# Side-chain choices for a nanobody against SsgB

SsgB is a sporulation-specific cell division protein from Saccharopolyspora erythraea. The site considered here comprises exposed strands, their neighbouring loops and the protein's C-terminal end.

Target sequence: MRNDHVTLRSTAVFDLLAPQTPAVPVQVELRYDTRDPYAVVAAFRTGRAGWVEWVFARDLLADGLIAHAGVGDVTIRPAVDDPEVVVIELSSPSGHAVFEASAQELADFLDRTYDVVVPGNENLWVNVDDALTRLLPHDLS

Starting nanobody: EVQLVESGGGVVQPGGSLRLSCAASGFTSVAYAMYWYRQAAGIERELIARIANDGGTKYVDSVKGRFTISRDNSENTMYLQMNSLRAEDTGLYYCAALRLLGSGGTAIRYWGQGTLVTVSS

Here is the predicted structure of the unmutated complex.
């Protein structure tokens, strides 16, 4: 069981799409923390309230770079007309947003996470009796 | 709009006690989990305690036996009772709340603005 935990951070700009207006650039911090090795975090800067963090599976991000992935809450897919662009759709009770992001920047971030925690080795970083740091439940029956 | 507001921070001598509160508003249902984090000067924010919606609690070793996290779901409020405070407990204490979406494969984490705790002689 690993106790030499690290946090990886990357700053990105996502383009928020809106009808009848130009896309709005939004600052996003991508995070991967080995204390929650199955998850990635996208932290969005809000106006005066600071940051709101969306937490989703690392595998969802990886799958979404290749093909349409996810249902409902978070969907990630390559853009139809541009292989360098990924479309991210976020839905919650308070709203719905569609972003475009750089496929290369997302892939580079994932690769950095894979350098620290190889896919399939996530369990080496998690104490089953200590769920203190995990944000996503793994028991999704 | 979800909003978290911490209160109860202050200045206390070593060995003293404080009780922090975190009031949550804007949730349509009970948060899946709530958390206390702390941030000392020059150090990254660290998780210190977690309480789940079923009442289950977890703590980091440095606070076990001294701190007690609790929540009142009827008032959507979380508390942190801090006893036997030490100088190294000084820092900004943040409340966080986790909302699960859909089937539980996605979550949103919301943050409060923090309340300052100073332990000094």
């Amino acid at each position: 069981m690993r106790n030499d935990h690290v946090t990886l951070r990357s700053t990105a700009v996502f383009d928020l799409l809106a009808p009848q207006t130009p896309a709005v650039p939004v600052q996003v911090e991508l995070r991967y923390d080995t204390r929650d090795p199955y998850a990635v975090v996208a932290a969005f800067r809000t106006g005066r309230a600071g940051w709101v963090e969306w937490v989703f599976a690392r595998d969802l991000l990886a799958d979404g770079l290749i093909a349409h992935a996810g249902v409902g809450d978070v969907t990630i897919r390559p853009a139809v007309d541009d292989p360098e662009v990924v479309v991210i759709e976020l839905s919650s009770p308070s709203g719905h947003a569609v972003f475009e992001a750089s496929a290369q920047e997302l892939a580079d971030f994932l690769d950095r996470t894979y350098d620290v925690v190889v896919p399939g080795n996530e369990n080496l970083w998690v104490n089953v009796d200590d769920a203190l740091t995990r944000l996503l439940p793994h028991d999704l029956s | 709009e979800v909003q978290l507001v911490e209160s109860g921070g202050g200045v206390v001598q070593p060995g003293g006690s404080l009780r922090l509160s975190c009031a949550a508003s804007g949730f349509t249902s009970v948060a899946y989990a709530m958390y206390w984090y702390r941030q000392a000067a020059g150090i990254e924010r660290e998780l210190i305690a977690r309480i789940a919606n079923d009442g289950g609690t977890k703590y980091v070793d440095s606070v076990k036996g001294r701190f007690t996290i609790s929540r009142d779901n009827s008032e959507n409020t979380m508390y942190l009772q801090m006893n036997s405070l030490r100088a190294e407990d000084t820092g900004l204490y943040y409340c966080a709340a986790l909302r699960l979406l859909g089937s539980g494969g996605t979550a949103i984490r919301y943050w409060g603005q923090g309340t300052l705790v100073t332990v000094s002689s």

Every structure and effect described here was computed, by predicting the complex and evaluating its interface, and none was measured. Each design was built on the incumbent, the best design up to that point, and compared with it.

## CDR3 and the target's strand edge

The predicted interaction with the target benefited from S29E+L98K+A107R, and this design became the incumbent. In CDR3, Ala107 had offered only a backbone hydrogen bond to target Val55. Arg107 kept that bond, packed against the valine, formed a salt bridge with target Asp36 and hydrogen-bonded to the backbone of target Ser141.

Binder Lys98 gave up the leucine's packing on target Leu135, while Glu29 in CDR1 grazed target Pro93. The pose shifted, and framework Trp111 gained a backbone bond to target Trp51. This design alone could not apportion credit among the substitutions.

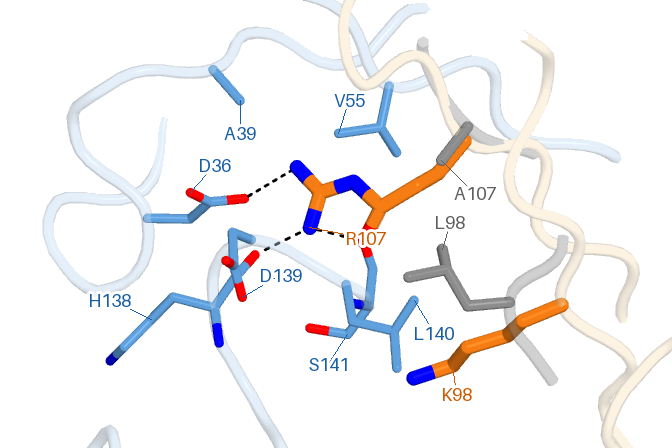
A107R and L98K near target Asp36, Val55 and Ser141, with old side chains in gray, new ones in orange and target residues in blue. Only one of the repeated predictions is pictured each time, with dashes for its possible hydrogen bonds; some don't hold up in repeat predictions, and the text doesn't count them.

With L101K+R107M+I108R, the verdict was far worse predicted binding. These CDR3 substitutions removed the arginine that paired with target Asp36 and put positive charges in place of two hydrophobic side chains resting on target Trp54. No reliable pose emerged, so the new contacts could not be read.

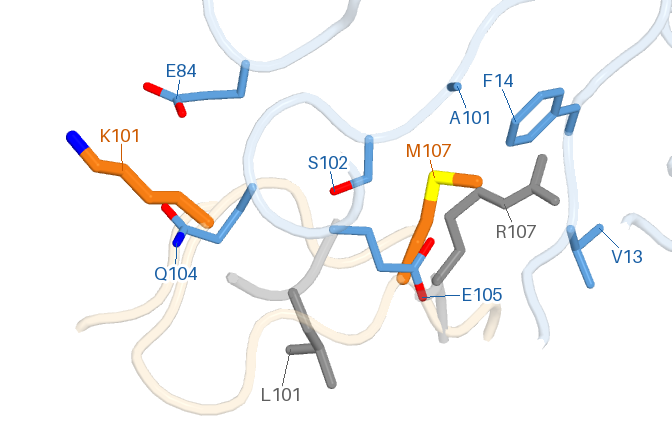
R107M and L101K, with the old binder overlaid on the new pose, near target Val13, Phe14, Glu84 and Glu105.

When assessed, T28V+R107A+R109K was predicted to perform like the incumbent, which stayed. In CDR1, Val28 lost the threonine's hydrogen bond to the backbone of target Pro93. Binder Ala107 and Lys109 kept their backbone pairing but lost the salt bridges to target Asp36 and Glu53. The pose shifted, and new packing of binder Tyr32 and Tyr35 on target Pro137 and Leu140 may have compensated.

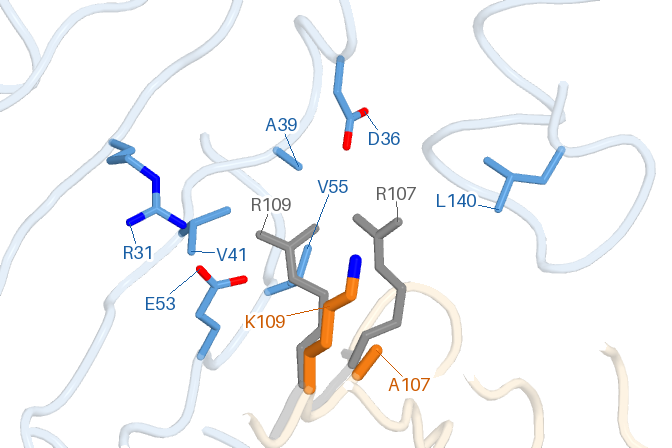
R109K and R107A near target Arg31, Asp36, Glu53 and Val55.

## The rim of the interface

A52L left the nanobody a far weaker predicted binder. Ala52 in CDR2 had made no consistent target contact, and the leucine variant could not be placed with confidence. The contacts did not explain the drop.

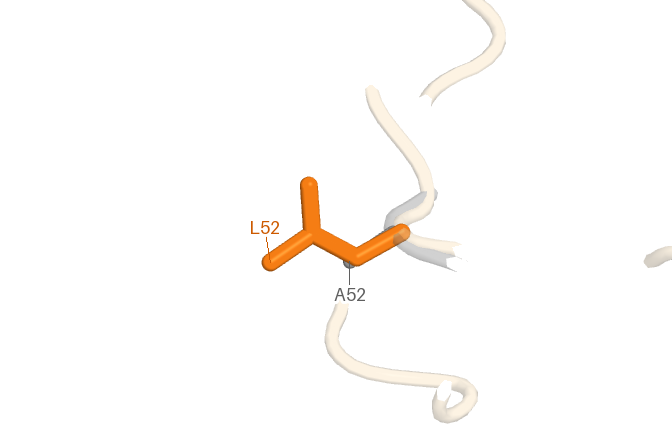
A52L, with the old binder overlaid on the new pose and no target residue near enough to draw.

Applied to the incumbent, R99Q was predicted to be beneficial for binding, and it was carried forward. Arg99 in CDR3 had packed against target Pro93, whereas glutamine only brushed target Ser92 and Pro93. Binder Thr106 also lost its packing on target Trp54. Added contact therefore did not explain the gain, though a shorter, neutral side chain may be easier to accommodate beside this loop.

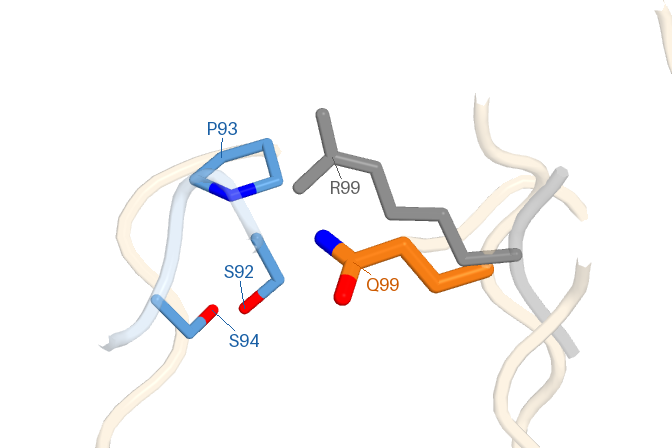
R99Q beside target Ser92, Pro93 and Ser94.

The model estimated that A52L, on this new incumbent, left binding about unchanged, and it was not kept. Binder Leu52 now reached target His138, where alanine had made no steady contact. The same substitution thus fared very differently in backgrounds only one residue apart.

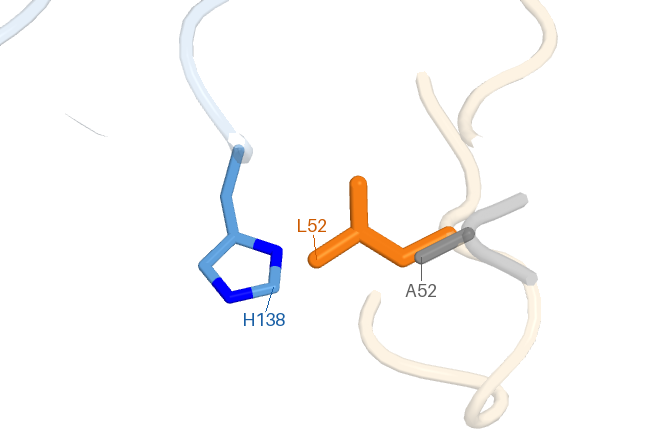
A52L beside target His138.

## Charged and hydrophobic contacts in CDR3

The predicted interaction suffered greatly with N53L+R107A+R109K. Position 53 in CDR2 made no stable contact as either residue. Binder Ala107 lost the salt bridge to target Asp36, and in a shifted pose binder Lys109 paired with target Asp139 instead of Glu53. Both arginine substitutions had been tolerated together earlier, so the accompanying substitution or the changed background presumably mattered.

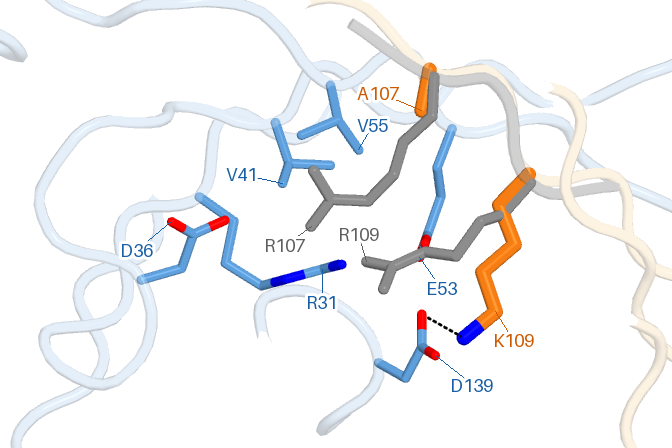
R109K and R107A among target Asp36, Glu53, Val55 and Asp139.

For R107A alone, the upshot was worse predicted binding. The backbone bond to target Val55 survived, but the packing on that valine and the salt bridge to target Asp36 disappeared. This isolated the value of binder Arg107, which probably lay in combining a long aliphatic stem with a charged tip.

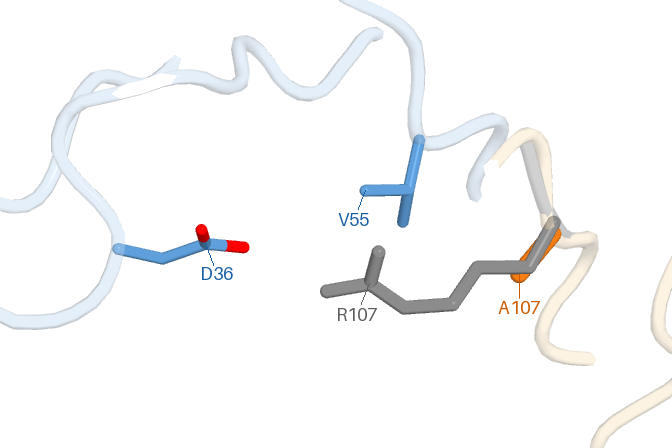
R107A with target Asp36 and Val55.

Assessed by itself, L101K fell far short of the incumbent in predicted binding. Binder Leu101 had nestled against target Trp54, Asp73 and Ser92. Lysine touched target Asp73 and Pro93 but left the tryptophan, and the pose moved. No salt bridge formed despite the nearby acid, which suggests that hydrophobic packing was what this position needed.

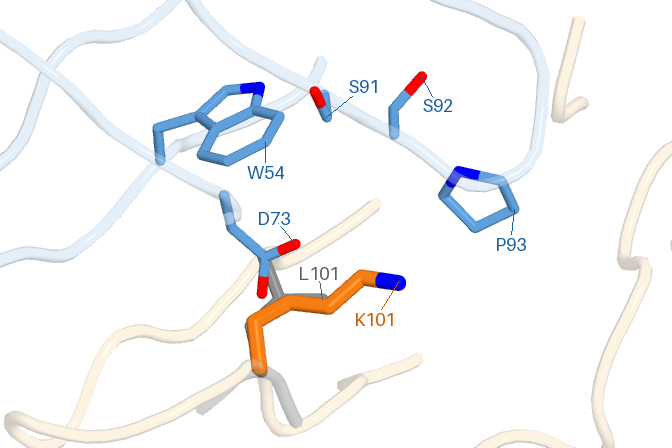
L101K near target Trp54, Asp73, Ser92 and Pro93.

## Around the target's C-terminal tail

R50H made the nanobody a stronger predicted binder and gave the next incumbent. Arg50 in CDR2 had only skimmed target Asp139, while histidine packed against target Pro137 and His138. In CDR1, Tyr32 and Ala33 also settled onto target Pro137. The compact ring plausibly let the tail lie closer to both loops.

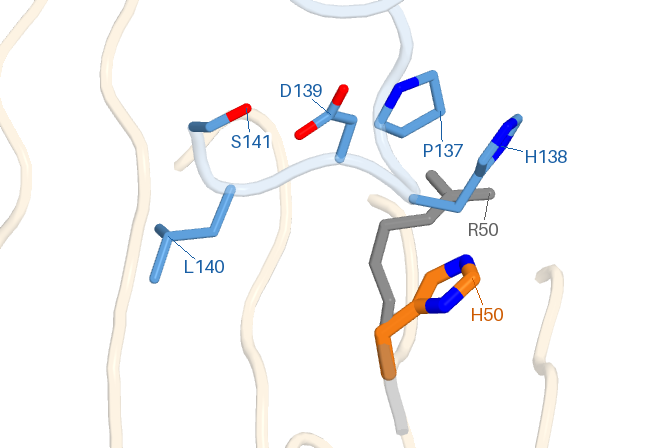
R50H beside the target segment from Pro137 to Ser141.

In this background, A52L was predicted to be neutral for binding and was set aside. Both alanine and leucine packed on target Pro137. Binder Tyr35 and Tyr37 gained hydrogen bonds to the tail's backbone while binder Tyr32 and Ala33 lost contacts, apparently an even trade.

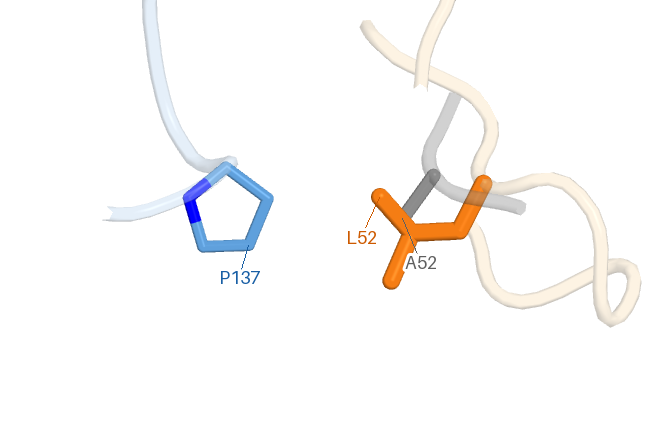
A52L beside target Pro137.

The model estimated that R109K diminished binding. Arg109 in CDR3 had formed a salt bridge with target Glu53 and packed on target Glu53, Val55 and Leu140, despite the like charge of target Arg31 nearby. Lysine kept the backbone bond but turned to target Asp139 and Ser141, and binder Tyr35 and Tyr37 lost their packing on target Leu140. Conserving the charge was evidently not enough.

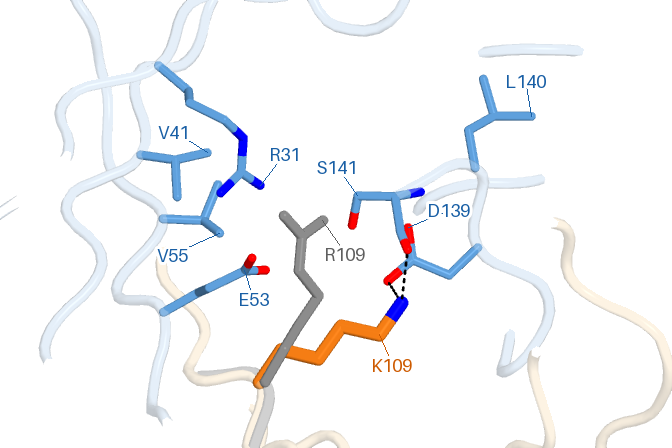
R109K among target Arg31, Glu53, Asp139 and Leu140.

The modelled interaction suffered heavily with Y32M+Q99S+R107W. Binder Tyr32 had hydrogen-bonded to the backbone of target Leu135 and packed along target Leu135 to Pro137, whereas methionine found no lasting contact. Binder Trp107 kept its contacts with target Val55 and reached target His138, but could not replace the salt bridge. Binder Ser99 remained peripheral. The losses at 32 and 107 were plausible causes, though neither was isolated.

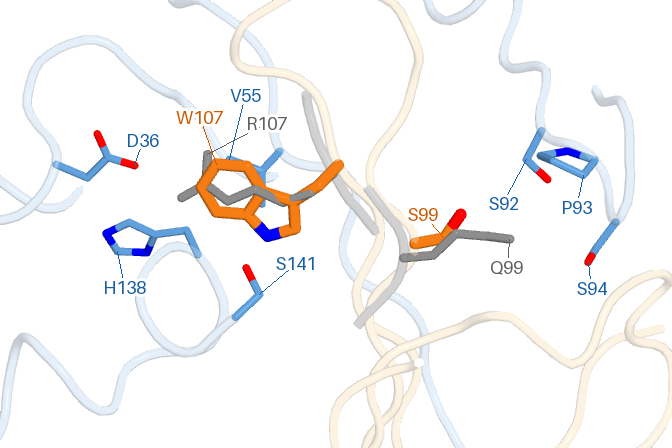
R107W and Q99S with target Asp36, Val55, Pro93 and His138.

For Y32D+H50R+I108V, predicted binding came out about the same, so the incumbent stood. Binder Asp32 retained only the packing on target Pro137, and binder Val108 still rested on target Trp54. Binder Arg50 now packed on target His138 and Leu140 and bonded to the histidine's backbone, perhaps offsetting the lost tyrosine. Histidine's advantage at position 50 may therefore depend on its neighbours.

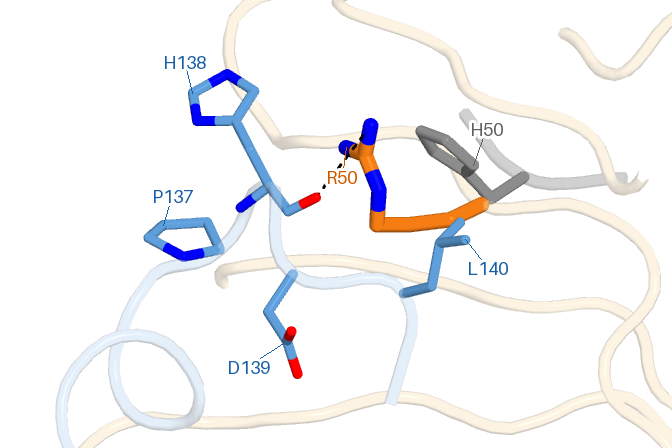
H50R beside target Pro137, His138, Asp139 and Leu140.

## CDR1 and the target's Pro93 loop

On assessment, T28W was predicted to underperform the incumbent. Binder Thr28 had packed on target Pro93 and hydrogen-bonded to its backbone. Tryptophan spread across target Ser92, Pro93 and Ser94 but lost that bond. The pose shifted and binder Tyr32 came off target Leu136 and Pro137, so the extra bulk seemed to cost contacts elsewhere.

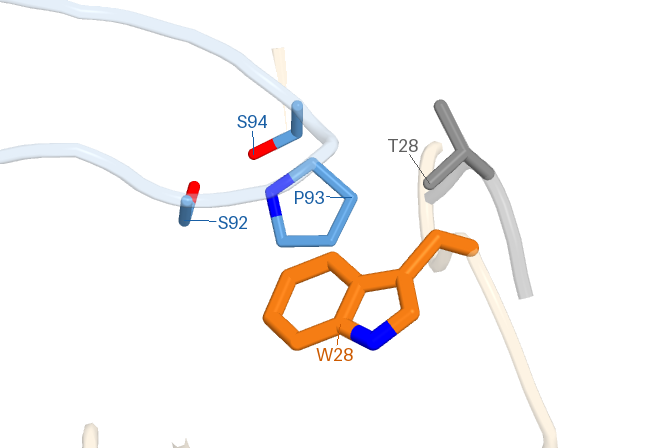
T28W beside target Ser92, Pro93 and Ser94.

## The interface as a whole

The best design overall carried S29E+R50H+L98K+R99Q+A107R. It ranked far above the start in predicted binding, and its interface was modelled with confidence.

Final nanobody: EVQLVESGGGVVQPGGSLRLSCAASGFTEVAYAMYWYRQAAGIERELIAHIANDGGTKYVDSVKGRFTISRDNSENTMYLQMNSLRAEDTGLYYCAAKQLLGSGGTRIRYWGQGTLVTVSS

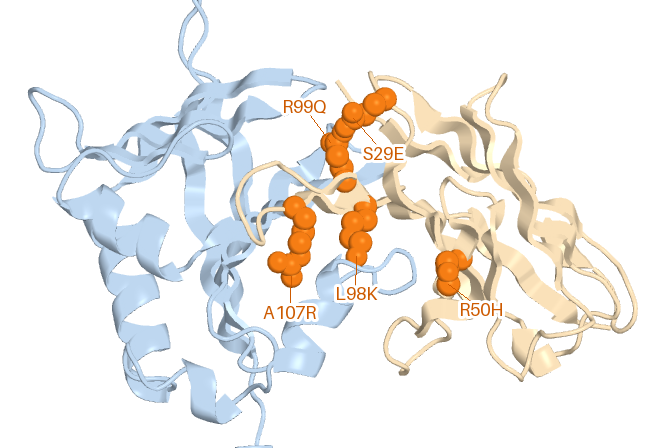
The final complex, with the target in pale blue, the binder in pale orange and side chains that differ from the start as orange spheres.

The predictions favored a binder whose residues 107, 109 and 111 pair backbone to backbone with target Val55, Glu53 and Trp51. Along that strand they preferred arginine at 107 and 109, reaching target Asp36 and Glu53. Target Trp54 was best met by hydrophobic side chains: leucine at binder position 101 and isoleucine, or possibly valine, at 108.

Against the target's tail, the favored binder presented the rings of Tyr32, Tyr35 and His50, with its Lys98 bonding to the target backbone, although only His50 was tested alone. Beside target Pro93, the predictions preferred a small hydrogen-bonding threonine at binder position 28 and glutamine over arginine at 99.

They argued against lysine at 101 or 109, alanine at 107 and tryptophan at 28, and leucine at 52 was at best neutral. Because several effects changed with the background, each preference is most trustworthy in the setting where it was modelled.